An aspartate on a strand, surrounded by phenylalanines and a tyrosine, marks this site on the endoribonuclease YbeY from Chloroflexota. The binder is a 116-residue nanobody. Structures and outcomes alike come from a computer model, not from an assay.

Target sequence: MNDIFISIDPEFNTSIKKKNLRNCIVSSINHGALDDYDESISLSITSNKKLEELNYNFLGKKEPTDVLAFPFNNNWKEGKVTDINTANNENLKYLGDIFISFPKIIEQAKTHKTGIELELNIILAHGVLHLLGYDHKNKIMKQKMIIKTVDIIKHLKLDHIKAKLSLEGRNG

Starting design: EVQLVESGGGLVQAGGSLRLFCAASGFTFDFYRSAWLRQAPGKRREWVALITPLGNTLYADSVKDRFTISRDNAKNTVSLQMNSLKPEDTAIYFCARQPRGVLSLWGQGTQVTVSS

This is the structural model for those sequences.
Amino acid sequence: MNDIFISIDPEFNTSIKKKNLRNCIVSSINHGALDDYDESISLSITSNKKLEELNYNFLGKKEPTDVLAFPFNNNWKEGKVTDINTANNENLKYLGDIFISFPKIIEQAKTHKTGIELELNIILAHGVLHLLGYDHKNKIMKQKMIIKTVDIIKHLKLDHIKAKLSLEGRNG
Amino acid sequence: EVQLVESGGGLVQAGGSLRLFCAASGFTFDFYRSAWLRQAPGKRREWVALITPLGNTLYADSVKDRFTISRDNAKNTVSLQMNSLKPEDTAIYFCARQPRGVLSLWGQGTQVTVSS
């Protein structure tokens, strides 16, 4: 059985239920993974300060961000395992780590008029899809991620129509 | 300068225990995924244990329930407690920071030899 590790900084603990985060992760994996999935995953809900430190240490950017996703390996590309033999011989089954700034989610929920619950689920789904090798470098890839995210939100019985409209408008 | 130095290896009889240590200079472990890997003669380097930035631990099936990875932020060390050692645990053991990630860092390794 694969493990879903979830940590919520104590200052945010009363605002967020781990069960809801686990449900989002499971739904994101089920919609995003096109091959058999048996890997553990880690999620941290934390501060702007932590995300800024991570962003600087790993990407050289001295600024906070809403989510960072760190794949454990390069085995996943657009939901598929790219080297079956290497993946089958891997003796540690780990997808990677996701860090989310809750203060940034609060800010973005106001900006996008999504509310905190919907915004958090959108961003978490986005993080899981990144670990599964999805990207938004171009318009086609971005649309694919939007479709996957909306399907996840619909499965979670959240407002997928609002999610779709909001995500399509974040083009800039 | 950023460095990792492993210690604690040696010769031990089957059924025995060893504790390996990995000391860091130039950074602190608490931001990074840290791991122990090992390489037996003629074999590929394999994962042994992983500790996530949040302190969650994962183990290879071959060492599960026998080995324990831990992190001591006060001493800036990562350690591996190895119990019930078997001859197949004989290998050079490597400490690694953020293996397969950006800014990967590896130690030079410490030899563990388990005799029958």

Numbering is sequential along each chain, not by an antibody scheme. Replacements are always in the binder, and each step is compared with the working design, the best so far.

Step 1 combines p.Arg33Phe in CDR1 with p.Asn56Ser in CDR2. Arg33 forms a salt bridge with target Asp97, hydrogen-bonds to the Phe70 backbone and touches Phe72; Asn56 meets target Phe5. Once both are introduced, the predicted interaction weakens sharply. No reliable pose emerges, and neither replacement can be blamed alone.

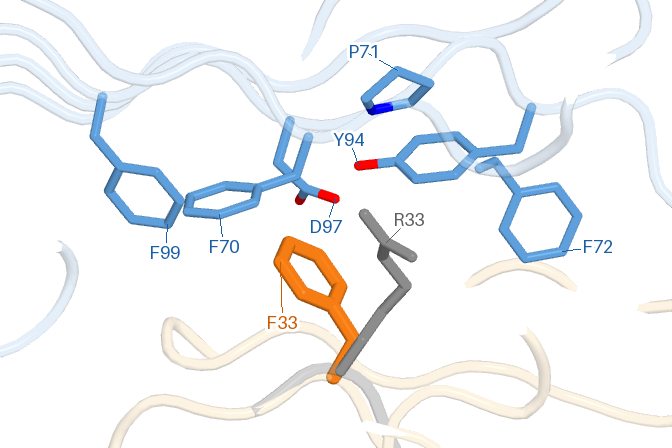
p.Arg33Phe overlaid on the earlier pose near target Phe70, Phe72 and Asp97, with the old side chain gray, the new orange and target residues blue. Only one of the repeated predictions is pictured each time, with dashes for its possible hydrogen bonds; only those that persist from model to model count as bonds in the text.

Step 2, p.Pro53Lys, replaces a CDR2 proline resting on target Phe99. The variant is expected to lose much of its affinity. The model cannot place it confidently, perhaps because a charge is poorly accommodated against an aromatic face.

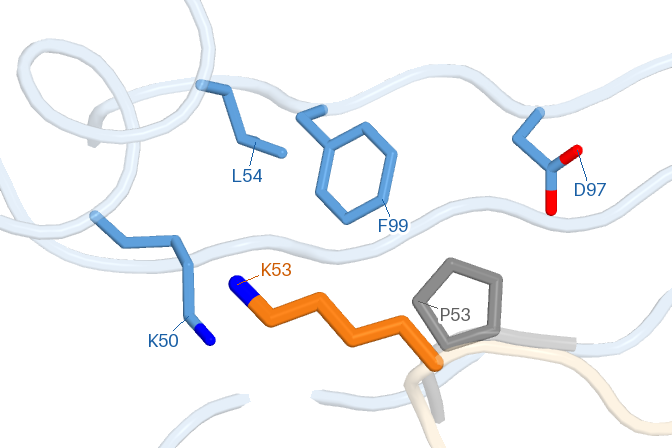
p.Pro53Lys overlaid on the earlier pose near target Asp97 and Phe99.

Step 3 pairs p.Leu50Phe with p.Asn56Trp in CDR2. Leu50 lies against target Phe72, Leu92 and Tyr94, and Asn56 against Phe5. The effect on predicted binding is a large reduction. The pose is uncertain; either larger ring may crowd the interface.

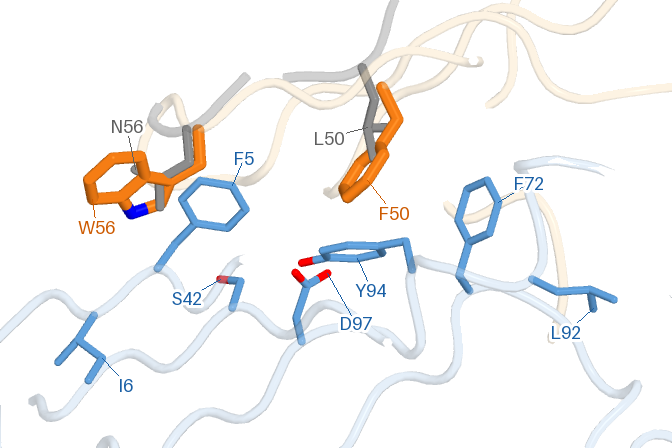
p.Leu50Phe and p.Asn56Trp near target Phe5, Phe72 and Tyr94.

Step 4, p.Tyr32Trp, alters a CDR1 residue touching Phe58 on a target helix. Versus the working design, it is predicted to bind far worse. No dependable pose results, and the wider indole may simply not fit.

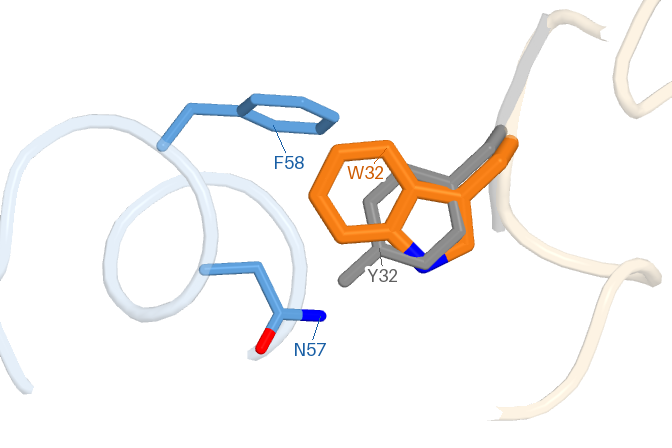
p.Tyr32Trp overlaid on the earlier pose near target Asn57 and Phe58.

Step 5, p.Pro53Ile, returns to the proline on target Phe99. With it in place, modelled binding is stronger, and the variant becomes the working design. Ile53 keeps Phe99 and reaches target Phe58, while binder Ala60 gains contact with target Asn91. A branched hydrocarbon probably fills this aromatic patch better than proline, without lysine's charge.

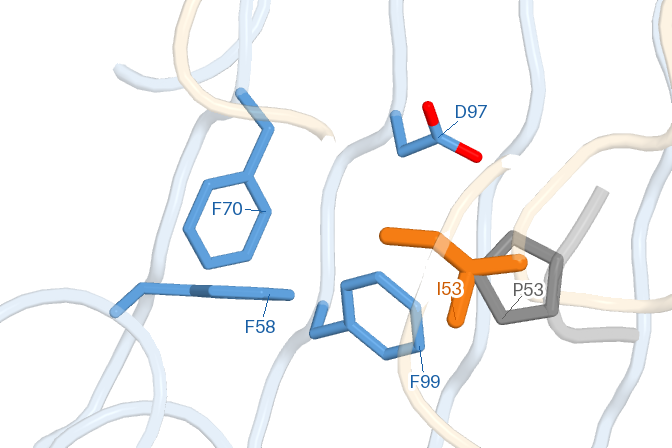
p.Pro53Ile among target Phe58, Phe70 and Phe99.

Step 6 introduces p.Leu50Tyr and p.Leu54Tyr in CDR2. Binder Leu50 now touches target Phe72 and Tyr94, and binder Leu54 touches target Ser44 and Phe99. The nanobody becomes a much weaker predicted binder. It has no trustworthy pose, suggesting that at least one position lacks room for a ring.

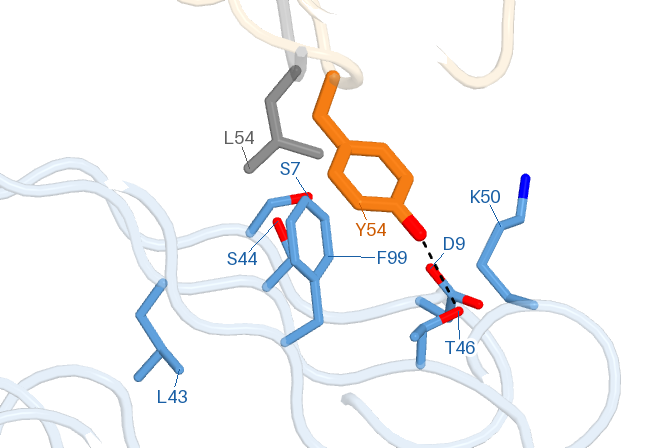
p.Leu54Tyr near target Ser44 and Phe99.

Step 7 combines p.Arg33Phe with p.Leu54Val. Arg33 bonds to target Asp97 and the backbone of Phe70 and Pro71, and touches Phe72; binder Leu54 meets target Ser44 and Phe99. The computed interaction strengthens, and both replacements are carried forward.

Phe33 nestles against target Phe70, Pro71, Phe72, Tyr94 and Asp97. Val54 contacts target Ser42, Ser44 and Phe99, and both its backbone and binder Thr52 hydrogen-bond to Asp97. Binder Phe31 gains target Leu54 and Ile53 gains target Phe70, while Tyr32 and Pro99 leave target Phe58 and Trp47 loses its bond to target Asn91. Aromatic packing and a closer CDR2 plausibly outweigh the lost salt bridge. Since Phe33 also appears in step 1, its value seems to depend on its neighbours.

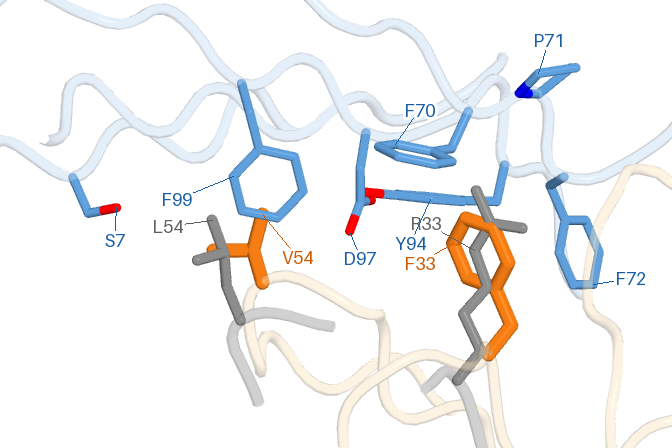
p.Arg33Phe and p.Leu54Val near target Phe70, Phe72, Tyr94, Asp97 and Phe99.

Step 8 applies p.Phe33Trp and p.Gly101Tyr. Phe33 occupies the aromatic cluster just described, and Gly101 in CDR3 makes backbone hydrogen bonds with target Pro71 and Asn74. The variant is expected to lose affinity. Trp33 bonds to target Asp97 but leaves Tyr94, binder Thr52 loses its Asp97 bond, and Tyr101 merely rests on target Asn74. Added bulk at either position may disrupt these close approaches.

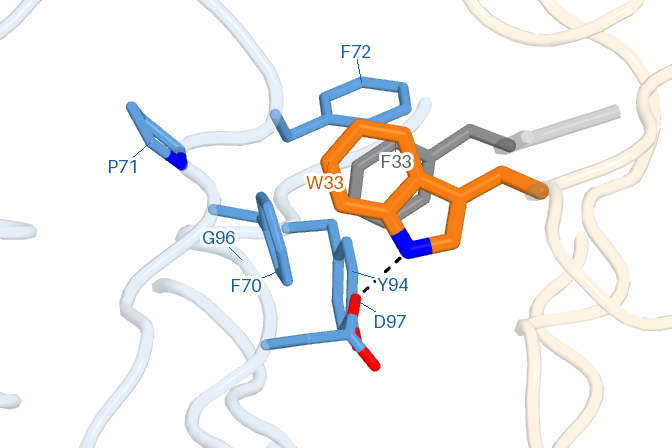
p.Phe33Trp near target Phe72, Tyr94 and Asp97.

Step 9 pairs p.Val54Tyr with p.Leu58Arg in CDR2. Val54 sits on the target strands at Ser42, Ser44, Asp97 and Phe99, and Leu58 covers target Phe5 and Tyr94. The predicted effect on binding is a steep reduction. No firm pose is found; crowding at 54 or a charge against aromatic rings could be responsible.

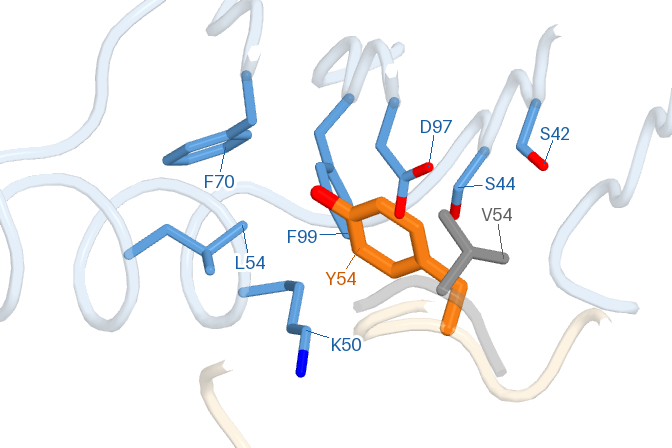
p.Val54Tyr overlaid on the earlier pose near target Ser42, Ser44 and Phe99.

Step 10, p.Thr57Glu, changes a CDR2 residue that only grazes target Phe5. It is predicted to bind about as well as the working design and is not retained. Glu57 is equally peripheral, which probably explains the tolerance.

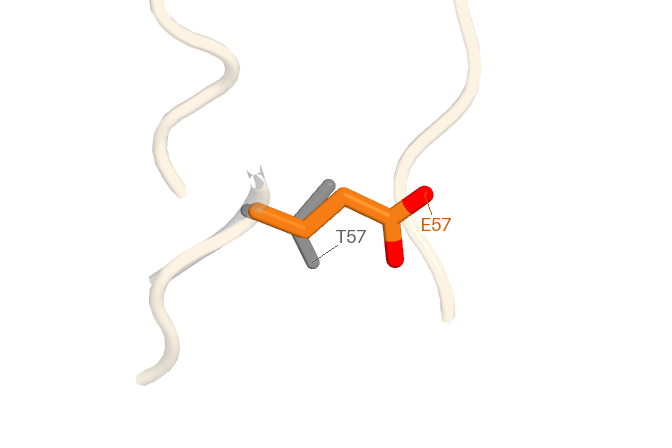
p.Thr57Glu, with no target residue close enough to draw.

Step 11 introduces p.Thr52Arg and p.Leu58Ile. Thr52 touches target Tyr94 and bonds to Asp97, while Leu58 lies on target Phe5 and Tyr94. With both in place, modelled binding is far weaker. The pose is unresolved. Arginine could in principle pair with Asp97 but may be too long here, and the isoleucine may also contribute.

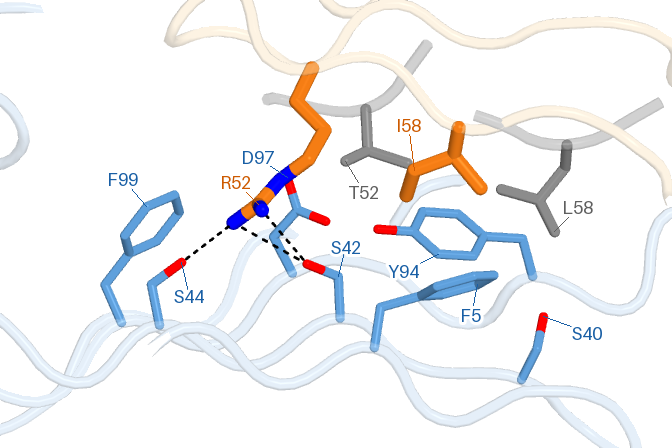
p.Thr52Arg and p.Leu58Ile near target Phe5, Tyr94 and Asp97.

Step 12 makes p.Pro99Asp and p.Leu103Phe in CDR3. Pro99 has no stable target contact, and Leu103 only brushes target Ala87. The nanobody becomes a tighter predicted binder, and both replacements join the working design. Neither new residue touches the target consistently, while binder Leu58 loses target Phe5 and Gly101 loses its bond to target Pro71. The contacts do not explain the gain.

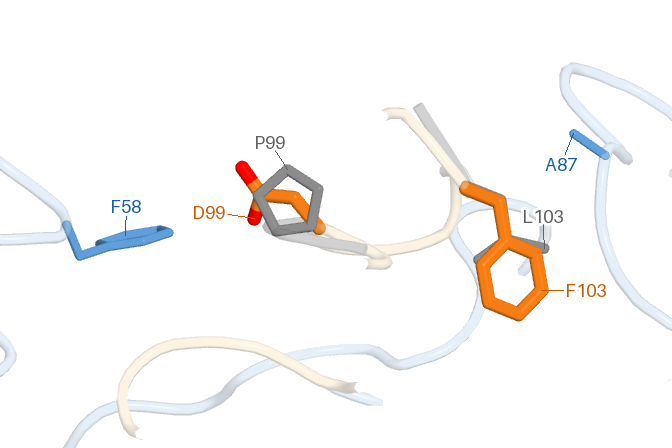
p.Pro99Asp and p.Leu103Phe with target Phe58 and Ala87.

Step 13 combines p.Leu50Glu with p.Val54Asp. Leu50 now touches target Phe72 and Leu92; Val54 meets target Phe5, Ser42, Ser44, Asp97 and Phe99. The computed interaction weakens greatly. Asp54 keeps the backbone bond to target Asp97 and adds a bond to Ser42 but leaves Phe5 and Ser44, while Glu50 and binder Trp47 both lose target Leu92. Carboxylates probably suit neither the hydrophobic loop nor the vicinity of Asp97.

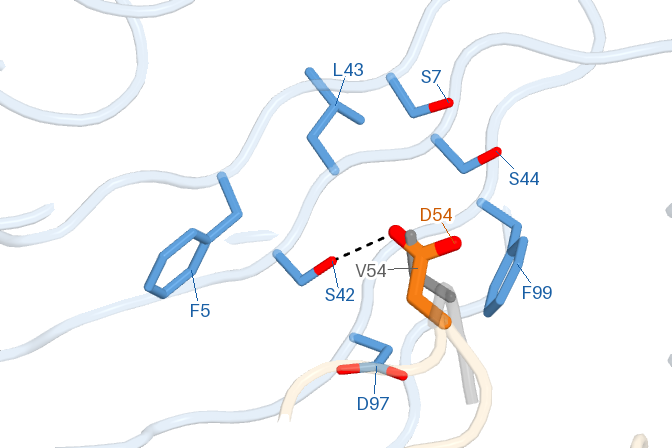
p.Val54Asp near target Ser42, Ser44, Asp97 and Phe99.

Step 14 pairs p.Phe33Trp with p.Arg100Ala. Phe33 contacts target Phe70, Phe72, Tyr94, Gly96 and Asp97, whereas Arg100 in CDR3 skims target Phe58 and Asn74. The variant is expected to lose affinity heavily. It has no credible pose. Tryptophan may again be too large, although it is never tested alone.

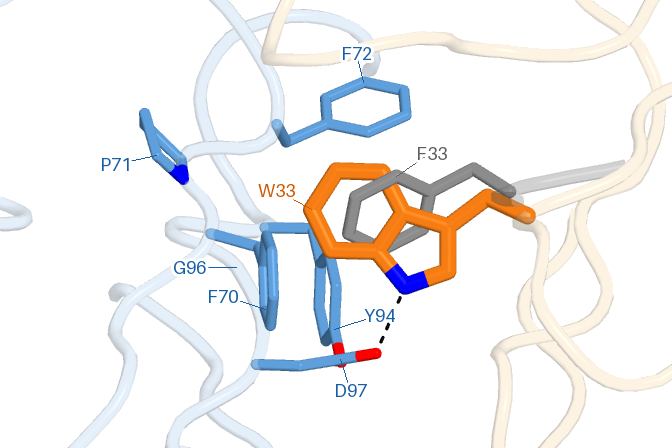
p.Phe33Trp near target Phe70, Phe72 and Tyr94.

Step 15 applies p.Leu50Tyr and p.Arg100Ile. Leu50 rests on target Phe72 and Leu92, and Arg100 lies at the edge of target Phe58 and Asn74. The effect on modelled binding is a large reduction. Ile100 reaches target Pro71, but Tyr50 and binder Trp47 lose target Leu92, and binder Asp61 approaches the like-charged target Glu90. The ring may displace this target loop, though losing the arginine could also matter.

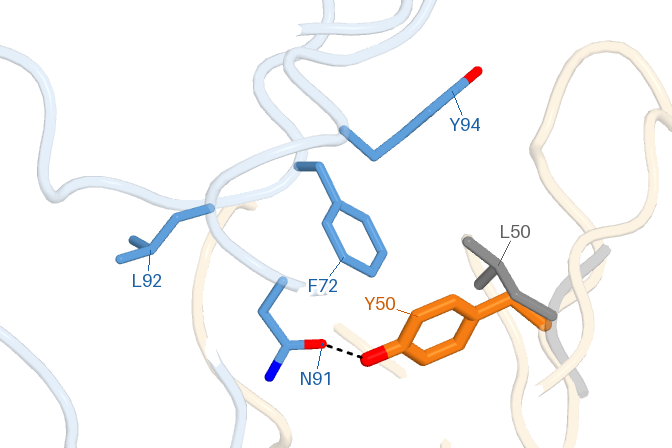
p.Leu50Tyr near target Phe72, Leu92 and Tyr94.

Step 16 introduces p.Ile53Met and p.Leu58Tyr. Ile53 touches target Phe70 and Phe99 and bonds through its backbone to Asp97; Leu58 touches target Tyr94. Versus the working design, the pair is predicted to bind far worse. Met53 adds target Phe58 and Tyr58 adds target Ser40 and Leu92, yet binder Asn56 loses its hydrogen bond to target Ser42. The larger side chains may shift CDR2, but the contacts explain little of so large a drop.

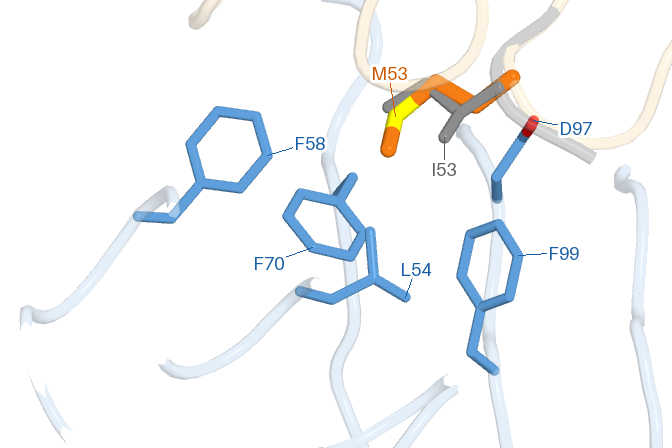
p.Ile53Met near target Phe58, Phe70 and Phe99.

Step 17 combines p.Phe31Leu in CDR1 with p.Thr52Ser. Phe31 lies along target helix residues Glu53, Leu54 and Asn57, and Thr52 meets target Tyr94 and Asp97. With both in place, predicted binding is about the same, and the working design stands. Leu31 keeps the helix contacts, while Ser52 hydrogen-bonds to both target Tyr94 and Asp97. Binder Tyr32 bonds to target Asn57, and binder Asp30 nears the like-charged target Glu53. Both replacements appear to preserve the essential chemistry.

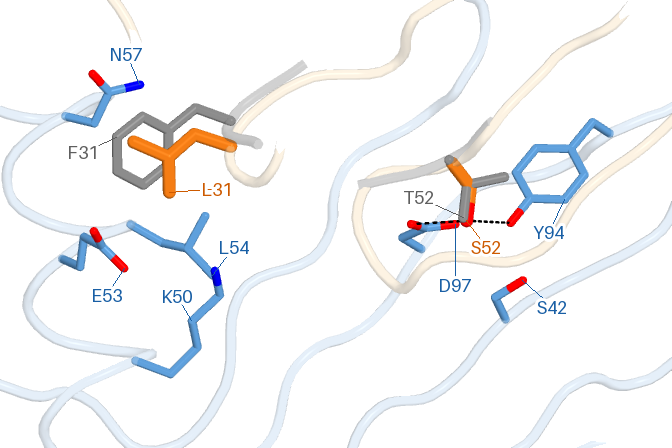
p.Phe31Leu and p.Thr52Ser near target Glu53, Asn57, Tyr94 and Asp97.

The best design is that of step 12, carrying p.Arg33Phe, p.Pro53Ile, p.Leu54Val, p.Pro99Asp and p.Leu103Phe. Its interface is confidently modelled, and it is predicted to bind far better than the start.

Final design: EVQLVESGGGLVQAGGSLRLFCAASGFTFDFYFSAWLRQAPGKRREWVALITIVGNTLYADSVKDRFTISRDNAKNTVSLQMNSLKPEDTAIYFCARQDRGVFSLWGQGTQVTVSS

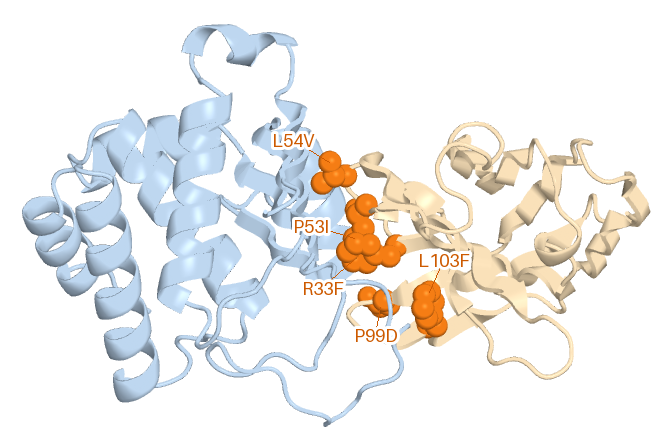
The final complex, with the target pale blue, the binder pale orange and side chains differing from the start as orange spheres.

The predictions favor a binder that covers the target's aromatic residues with closely fitted hydrophobic side chains and satisfies its Asp97 with neutral hydrogen bonds. Binder Phe33 fills the cluster of target Phe70, Phe72 and Tyr94. A small hydroxyl residue at 52 and the backbones of Ile53 and Val54 engage target Asp97, while those two branched side chains cover Phe99. Binder Trp47, Leu50 and Leu58 cover the target loop at Leu92 and Tyr94, Asn56 bonds to target Ser42, and phenylalanine or leucine at 31 suits the helix. Position 57 tolerates a charge, and Asp99 and Phe103 help as a pair for unclear reasons.

The predictions disfavor tryptophan at binder position 32 and lysine at 53, each tested alone. On evidence from paired replacements only, they also disfavor tryptophan at 33, rings or acids at 50 and 54, arginine at 52, and exchanging Asn56, Leu58, Arg100 or Gly101 for the residues tried.